# Antibody Fv edits against a Burkholderiaceae helix-turn-helix regulator

The target was a helix-turn-helix transcriptional regulator from Burkholderiaceae, possibly one domain of the full protein. Its site combined a small hydrophobic helical patch with polar and charged residues on neighbouring helices and loops.

Target sequence: MEPLSTWKDISARLKKVAQRYKETHEKTDVDLAAEIGVERGNLNHWLNGRRIPKVTEFVALCQLLGVDAADIIQPCSRGLDTDLHADALALRIARLSRDSVRKLEEFLIDQEKLSQISAAQNLDNDRRKKRA

Starting Fv: VH: EVQLQESGPSLVKPSQTLSLTCSVTGDSVSSRGWSWIRKFPGNKLEYMGYIIYGGLSDYHPSLKSRISITRDTSKNQYYLQLNSVTTEDTATYYCARRGYDYWGQGTSVTVSS VL: DIVLTQSPATLSVTPGDSVSLSCRASQSIDDDLHWYQQKSHESPRLLIKYASTLESGIPSRFSGSGSGTDFTLSINSVETEDFGMYFCQQVYDSDTTFGGGTKLEIK

Predicted structure:
């Protein structure tokens, strides 16, 4: 049985994605916090693993950054890239609270409109294949 | 130059729904976080809830069963709906941008039969 | 909820006096505290953010200090326009809360 991610693991993944987003869009931490709609001090504490955001704030951040919240929570690390990745993700989602699942479902609907290809299939498996 | 203005009824009967509008100019309601806050007689301020990026809303637990905060990006407005009001909901209602640097002027709402 | 306790409830002073207003939190909130002034029939006006950062356009006679659970707003040489209500607000939790306020009034 795979160990579940800790908040320290999740916040580290978020921090990397946030840095990439800021570089790509030429934005600051202040800009990012303002766009999400959160206090900039809170964003800093979340990205450095010191505090846990509300689920709504976490989902909003993932949506702004263009990443799949499920892959940030628990990336599928190995196996058959498509089928095993999807099955592992489904198991991780099943452990979420009902409110978290509902908000995640709303997020997924928006992502399906924007994308034909599931980025979740290869999220961070991919430290195995690509390096920065 | 960011400005917020509340509008809505000043009198609501018990058990009805209070509906308020915040009109935003100088900023986009879709790109920031927006809150509703009320001040009771006696000067107690109470945070009610927010709407943030992606149209996601969350509410103070004490209100969760009867509050809704939504937005209309085409009108650049966001809304408060508070169901099943009682006289204890009598207050001045403020809209505010998260970061709390810009507030509306406030609108007084009385709940009375 | 994080409870903020402001003291004193009322502070009567003469213009020119220097004053300090207290806000205490029921748990540590680091420096995640804002201070507001609210005059009659107006919306709150942000004075100090994150315990000690003066908001743009606020006179330098206002200053803030503290961290953790104990916070102070100081007004050096109170002016007649400074009378009114003062509130602290914690932004450590997304369910933000406010103190009960301190009324600064002319003696």
């Amino acid at each position: 049985m795979e160990p579940l991610s800790t908040w320290k693991d999740i916040s580290a993944r978020l921090k990397k994605v946030a840095q990439r987003y800021k570089e790509t869009h030429e934005k600051t931490d202040v800009d990012l916090a303002a766009e999400i709609g959160v206090e900039r001090g809170n964003l800093n504490h979340w990205l450095n693993g010191r505090r846990i955001p509300k689920v709504t704030e976490f989902v909003a951040l993932c949506q702004l950054l263009g990443v799949d919240a499920a892959d940030i929570i628990q990336p599928c690390s190995r196996g058959l890239d498509t089928d095993l990745h999807a099955d592992a993700l489904a198991l991780r989602i099943a452990r979420l609270s009902r409110d978290s699942v509902r908000k995640l479902e709303e997020f997924l609907i928006d992502q399906e409109k924007l994308s034909q290809i599931s980025a979740a299939q290869n999220l961070d498996n991919d430290r195995r294949k690509k390096r920065a | 130059e960011v400005q917020l203005q509340e509008s809505g009824p000043s009198l609501v009967k018990p058990s009805q729904t209070l509906s308020l509008t915040c009109s935003v100019t100088g900023d986009s309601v879709s790109s920031r976080g927006w809150s509703w806050i009320r001040k009771f007689p006696g000067n107690k301020l109470e945070y009610m809830g927010y709407i943030i990026y992606g149209g996601l809303s969350d509410y103070h637990p004490s209100l969760k069963s009867r509050i809704s905060i939504t937005r209309d990006t085409s009108k650049n407005q966001y809304y408060l709906q508070l169901n099943s009001v009682t006289t204890e909901d009598t207050a001045t209602y403020y809209c505010a941008r998260r970061g709390y640097d810009y507030w509306g002027q406030g609108t007084s709402v009385t709940v009375s039969s | 909820d994080i409870v903020l306790t402001q003291s004193p409830a009322t502070l009567s002073v003469t213009p020119g006096d220097s004053v300090s207003l207290s806000c205490r939190a029921s748990q540590s909130i680091d420096d995640d505290l804002h201070w507001y002034q609210q005059k009659s029939h107006e919306s709150p006006r942000l004075l100090i953010k994150y315990a000690s950062t003066l908001e743009s356009g606020i006179p330098s006679r206002f200053s803030g200090s503290g961290s953790g659970t104990d916070f102070t707003l100081s007004i050096n040489s109170v002016e007649t326009e400074d009378f009114g209500m003062y509130f602290c607000q914690q932004v450590y939790d997304s369910d933000t809360t406010f103190g009960g306020g301190t009324k600064l009034e002319i003696k």

Binder residues are marked HC (heavy chain) or LC (light chain) and numbered sequentially along each chain, without an antibody numbering scheme. Every structure and outcome here was predicted, with no measured affinity behind it.

Initially, CDR-H2 covered the patch around target Ile36, Val59, Ala60 and Leu64, while the LC faced target Glu39, Arg40, Asn42, Arg51 and Lys54. Each mutant was built from, and compared with, the best design so far, called the reference.

## HC Ser31 to Asn

Asparagine in place of HC Ser31 was predicted to be harmless but no improvement, and the reference stayed. This CDR-H1 serine only grazed target Ala34 and Glu35, and asparagine found no lasting partner, so little seemed to be at stake.

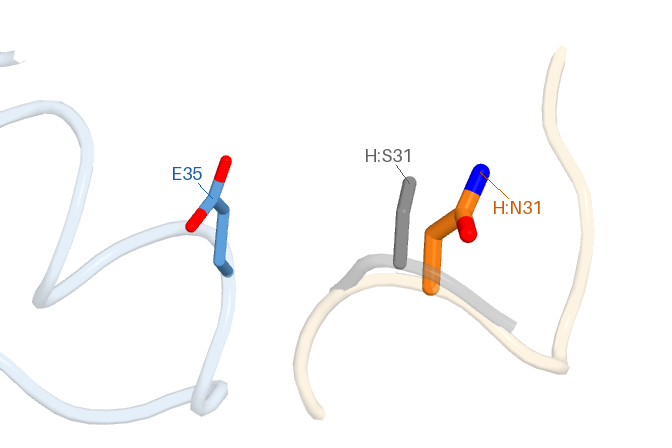
HC Ser31 (old side chain, gray) and its asparagine replacement (orange) are shown with target Glu35 (blue). In every panel, a dashed line is a polar contact in that particular model; the text goes by what most predictions agree on, which may be fewer bonds.

## HC Leu56 to Tyr, LC Asp30 to Glu

With tyrosine in place of HC Leu56 and glutamate in place of LC Asp30, the mutant outperformed the reference in silico and replaced it. In CDR-H2, tyrosine kept leucine's packing against target Val59 and Ala60, added Thr56 and hydrogen-bonded to Gln63. In CDR-L1, aspartate had only brushed target His45 and Arg51, whereas the longer glutamate hydrogen-bonded to His45. Extra reach may have helped at either position.

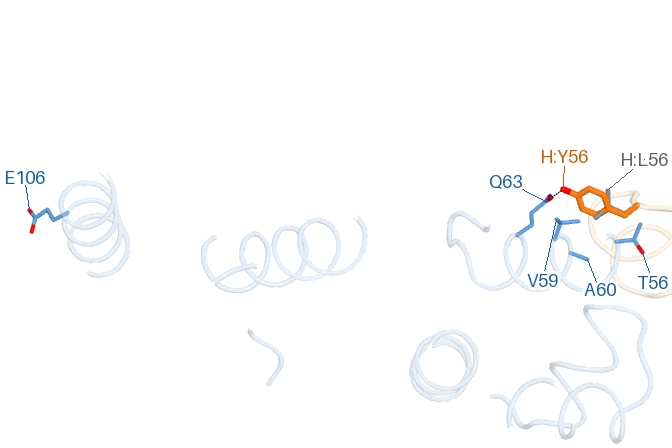
Tyrosine in place of HC Leu56 is shown with target Thr56, Val59, Ala60 and Gln63.

## LC Tyr92 to Glu, LC Asp95 to Arg

Glutamate in place of LC Tyr92, with arginine in place of LC Asp95, was predicted to be very harmful. In CDR-L3, tyrosine had lain against target Arg51 and bonded to it through its backbone, while aspartate had formed a salt bridge with target Lys54. The mutant could not be placed reliably, but putting a positive charge beside that lysine was a plausible cause.

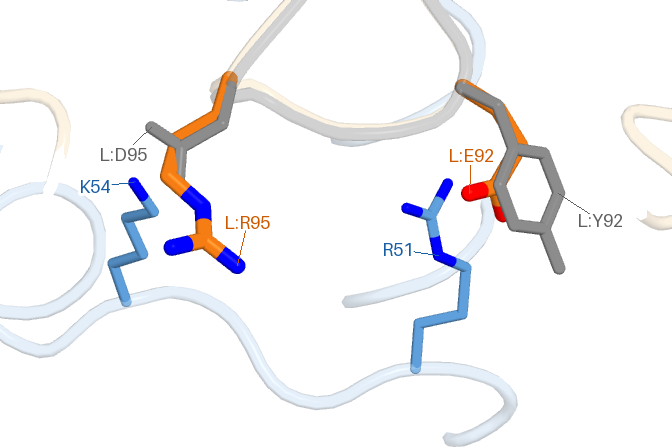
LC Glu92 and Arg95 are overlaid on the earlier pose, with target Arg51 and Lys54.

## HC Tyr50 to His, LC His34 to Glu

Histidine in place of HC Tyr50 and glutamate in place of LC His34 together underperformed badly in silico. The CDR-H2 tyrosine had hydrogen-bonded to target Thr56 and Glu57, and the CDR-L1 histidine had lightly touched target Glu39. No dependable pose emerged. A shorter ring may have missed those bonds, or the new carboxylate may have repelled Glu39.

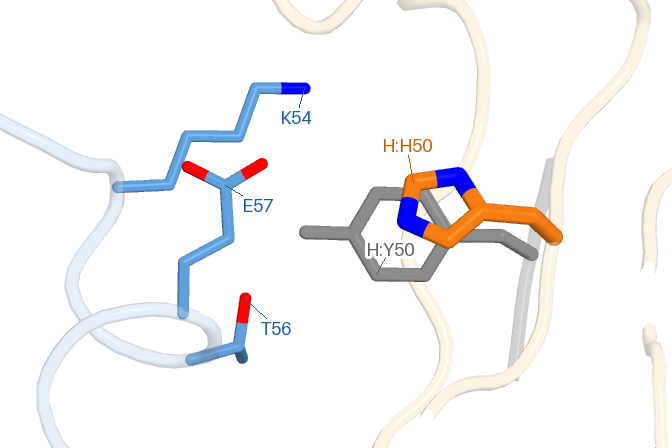
Histidine in place of HC Tyr50 appears with target Lys54, Thr56 and Glu57.

## HC Ile52 to Val, HC Gly54 to Ser

Valine in place of HC Ile52, plus serine in place of HC Gly54, was predicted to be highly harmful. Within CDR-H2, isoleucine had rested against target Gly37, Glu57 and Ala60, and glycine had skimmed target Gln63. The mutant's placement was uncertain, perhaps because valine left a gap or serine strained the loop.

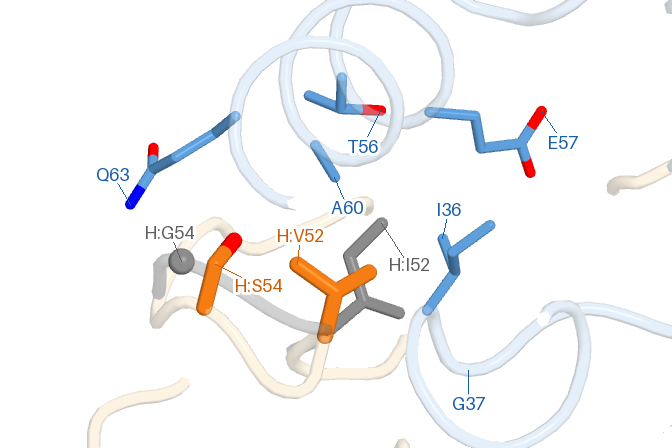
HC Val52 and Ser54 are overlaid on the earlier pose, with target Gly37, Glu57, Ala60 and Gln63.

## HC Gly33 to Leu

Leucine in place of HC Gly33 underperformed by a wide margin in silico. The CDR-H1 glycine had just reached target Ala34 and Gly37. Leucine gave no convincing complex, suggesting too little room for a bulky side chain.

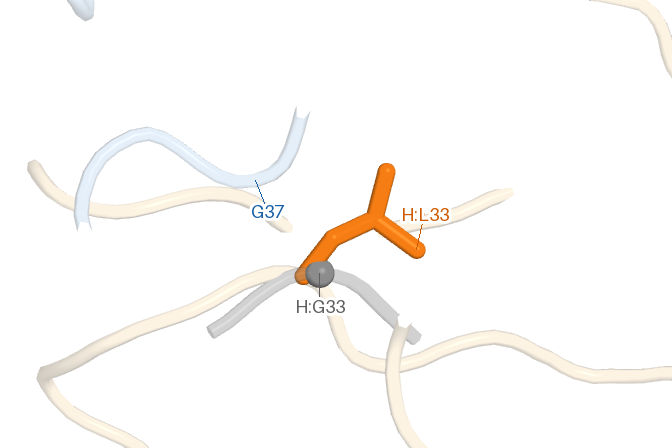
Leucine in place of HC Gly33 is drawn with target Gly37.

## HC Ser31 to Met, HC Arg32 to Ile

Methionine in place of HC Ser31, with isoleucine in place of HC Arg32, was predicted to be harmful. Methionine packed against target Glu35, which serine had only grazed. Isoleucine traded arginine's packing against target Ala34 for a backbone-to-backbone hydrogen bond with Glu35. The pose also shifted, so these new CDR-H1 contacts may have cost some overall fit.

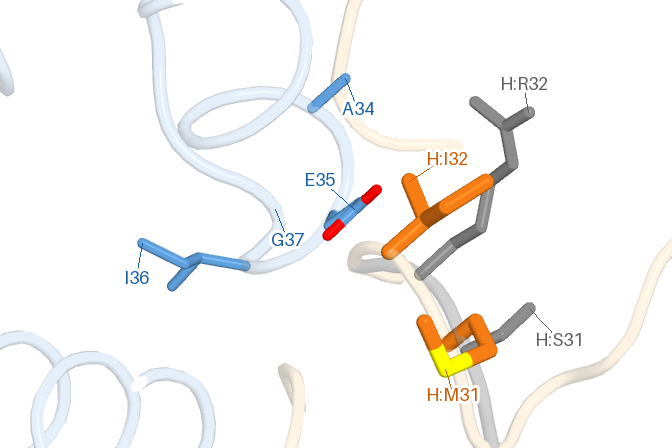
HC Met31 and Ile32 appear with target Ala34 to Gly37, the old binder overlaid on the new pose.

## HC Arg32 to Gln, LC Asp95 to Pro

The mutant with glutamine in place of HC Arg32 and proline in place of LC Asp95 greatly underperformed in silico. Arginine had leaned on target Ala34, and aspartate had paired with target Lys54. The new contacts could not be assigned with confidence, though proline cannot form that salt bridge and may have distorted CDR-L3.

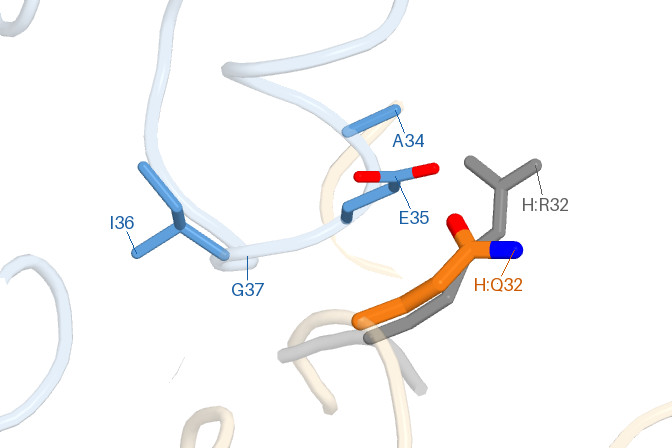
Glutamine in place of HC Arg32 is shown with target Ala34 to Gly37.

## LC Asp32 to Glu, LC Tyr92 to Met

Glutamate in place of LC Asp32, with methionine in place of LC Tyr92, was predicted to be helpful, and both edits entered the reference. The CDR-L1 aspartate no longer had a steady partner, whereas glutamate reached target Gly41 and hydrogen-bonded to His45. Methionine exchanged tyrosine's contacts with target Arg51 for a backbone hydrogen bond to target Asn42, and LC Val91 gained one too. Either the longer acid or a resettled CDR-L3 could explain the gain.

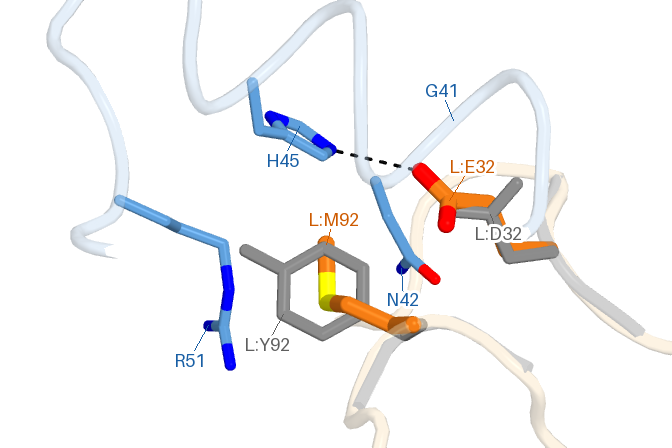
LC Glu32 and Met92 appear with target Gly41, Asn42, His45 and Arg51, the old binder overlaid on the new pose.

## HC Ser57 to Tyr, LC Asp93 to Asn

Tyrosine in place of HC Ser57 and asparagine in place of LC Asp93 together underperformed severely in silico. Both positions stayed peripheral: the first still brushed target Thr56, and the second moved from target Arg51 to Asn42. The damage may have been indirect, since HC Tyr53 lost its packing against target Ala60, as did HC Arg98 against target Gly37.

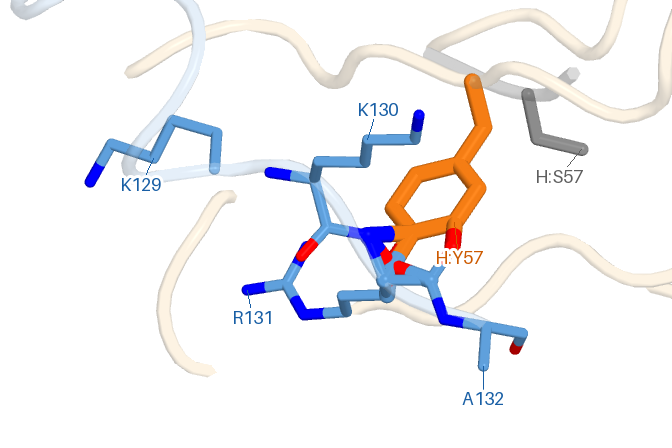
Tyrosine in place of HC Ser57 is drawn with target Lys129 to Ala132.

## HC Arg98 to Asn

Asparagine in place of HC Arg98 outperformed the reference in silico and was carried forward. Both residues, in CDR-H3, packed against target Gly37 and hydrogen-bonded to its backbone, while LC Glu32 lost its packing against target Gly41. These contacts did not explain the gain. Arginine's initial salt bridge to target Glu57 was already absent, so a compact, neutral donor may have done the remaining job at less cost.

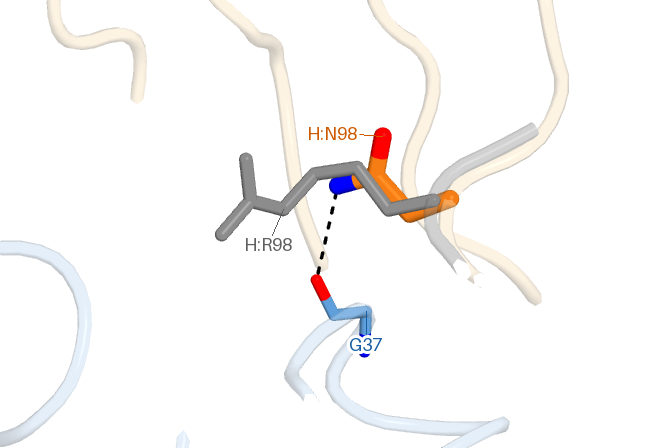
Asparagine in place of HC Arg98 appears with target Gly37, the old binder overlaid on the new pose.

## HC Gly54 to His

Histidine in place of HC Gly54 was predicted to be very harmful. Glycine had made only glancing contact with target Gln63, yet the mutant had no reliable pose. As with serine earlier, CDR-H2 may have needed glycine's small size or backbone freedom.

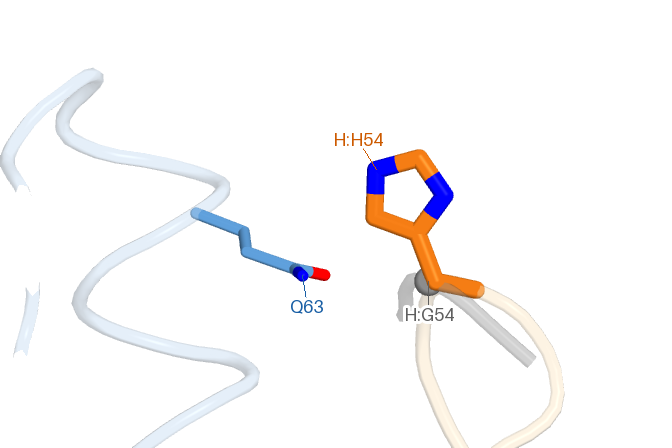
Histidine in place of HC Gly54 is shown with target Gln63.

## HC Gly55 to Gln, LC Glu30 to Gly

With glutamine in place of HC Gly55 and glycine in place of LC Glu30, the mutant underperformed heavily in silico. Neither residue at HC position 55 engaged the target steadily. LC position 30 lost its hydrogen bond to target His45, and LC Met92 lost the packing it had by then made against target Arg51. Those losses or an altered CDR-H2 turn could have been responsible.

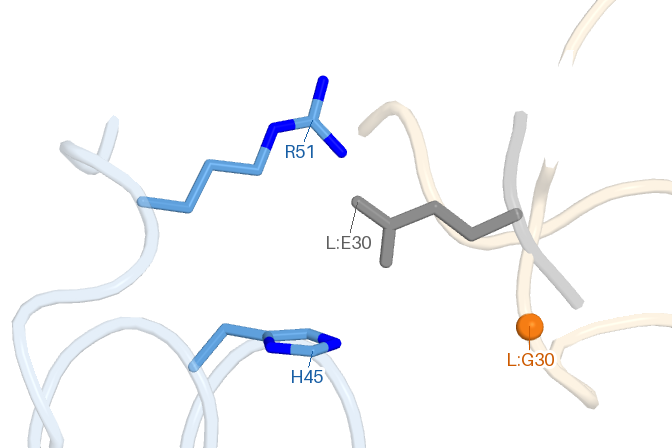
Glycine in place of LC Glu30 appears with target His45 and Arg51.

## HC Gly55 to Phe

Phenylalanine in place of HC Gly55 was predicted to be strongly harmful. Like glycine, it made no lasting target contact, so its effect probably spread through loop shape. HC Ile52 gained packing against target Ile36 and LC Asp31 a salt bridge to target Arg40, but LC Glu32 lost its bond to target His45 and LC Met92 its packing against target Arg51.

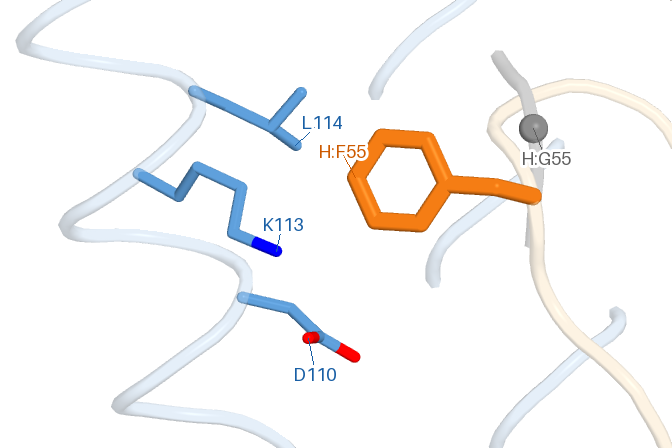
Phenylalanine in place of HC Gly55 is drawn with target Asp110, Lys113 and Leu114.

## HC Asn98 to Phe, LC Val91 to Tyr

Phenylalanine in place of HC Asn98, with tyrosine in place of LC Val91, greatly underperformed in silico. Phenylalanine covered target Gly37 to Glu39 but gave up the hydrogen bond to Gly37. Tyrosine kept valine's packing against Glu39 but lost the backbone bond to target Asn42. Despite new contacts with target Glu35 and Ile36, HC Tyr50 lost its bond to target Thr56, and LC Glu32 came close to the like-charged target Glu39. The added bulk apparently could not compensate for poorer polar pairing.

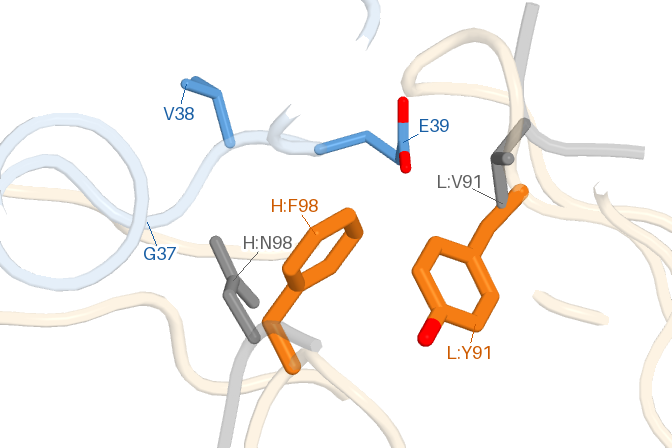
HC Phe98 and LC Tyr91 are shown with target Gly37, Val38 and Glu39.

## HC Tyr56 to Leu, LC Tyr50 to Phe

Leucine in place of HC Tyr56, with phenylalanine in place of LC Tyr50, was predicted to be harmful. Both positions kept their packing but lost hydrogen bonds: the first to target Gln63, the second, in CDR-L2, to target Glu39 and the backbone of Arg40 and Gly41. HC Asp58 also took over from HC Tyr50 in bonding to target Thr56. One or both missing hydroxyls probably mattered.

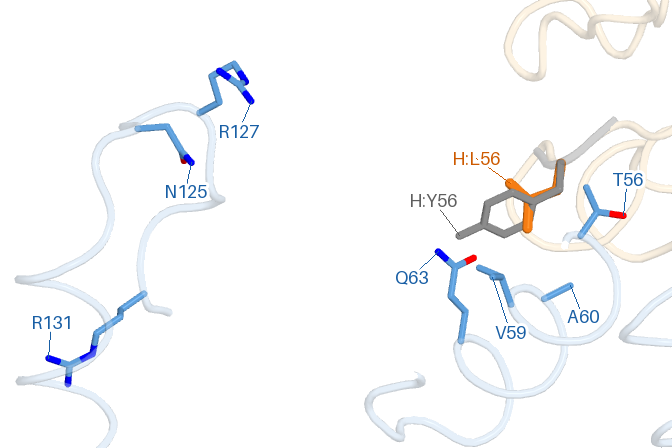
Leucine in place of HC Tyr56 appears with target Thr56, Val59, Ala60 and Gln63.

## HC Tyr59 to Trp

Tryptophan in place of HC Tyr59 was predicted to be harmless, roughly matching the reference, and was not kept. The CDR-H2 tyrosine had no steady target contact, and tryptophan merely brushed target Lys54. HC Asp58 and LC Met92 lost packing against target Lys54 and Arg51, respectively, at little apparent cost.

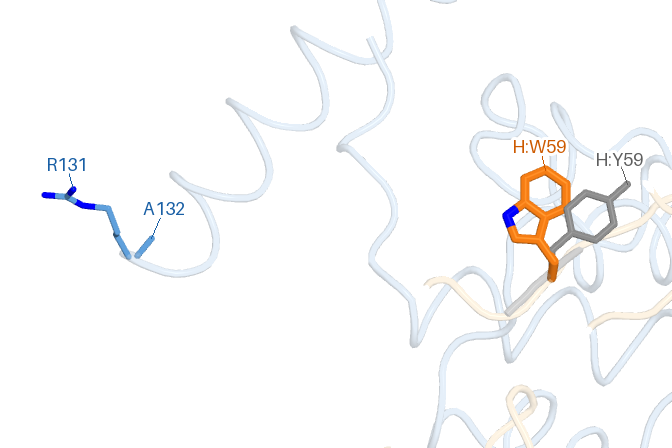
Tryptophan in place of HC Tyr59 is drawn with target Arg131 and Ala132.

## The combined edits

The best design carried HC Tyr56 and Asn98 with LC Glu30, Glu32 and Met92. It far outperformed the start in silico, and its interface was predicted with confidence.

Final Fv: VH: EVQLQESGPSLVKPSQTLSLTCSVTGDSVSSRGWSWIRKFPGNKLEYMGYIIYGGYSDYHPSLKSRISITRDTSKNQYYLQLNSVTTEDTATYYCARNGYDYWGQGTSVTVSS VL: DIVLTQSPATLSVTPGDSVSLSCRASQSIEDELHWYQQKSHESPRLLIKYASTLESGIPSRFSGSGSGTDFTLSINSVETEDFGMYFCQQVMDSDTTFGGGTKLEIK

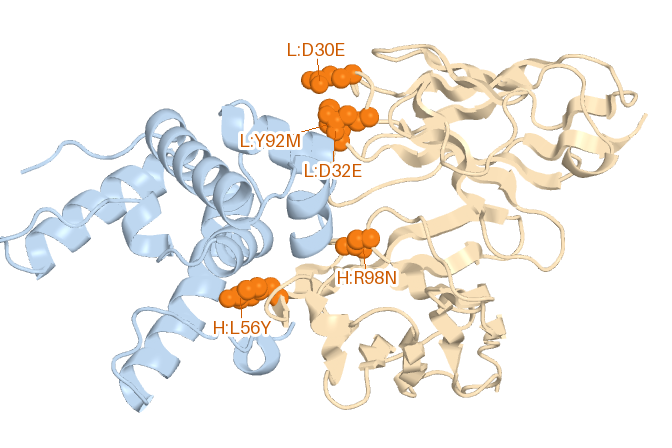
The final complex shows the target in pale blue, the binder in pale orange and the changed side chains as orange spheres.

On the helical patch, the predictions favored hydrophobic packing from HC Ile52, Tyr53 and Tyr56 around target Ala60. They favored tyrosines able to hydrogen-bond as well: HC Tyr56 to target Gln63, HC Tyr50 to target Thr56 and Glu57, and LC Tyr50 to target Glu39 through Gly41. A compact donor, HC Asn98, suited the backbone of target Gly37. Acids suited the basic side of the site, with LC Glu30 and Glu32 at target His45, LC Glu32 also at target Arg51 beside the flexible LC Met92, and HC Asp58 and LC Asp95 at target Lys54. Many of these preferences rested on paired edits or contacts alone.

The predictions most directly disfavored bulky residues in place of HC Gly33, Gly54 or Gly55. Paired edits also argued against removing the acids facing target His45 and Lys54, bringing acids near target Glu39, and trading hydrogen bonds for hydrophobic bulk.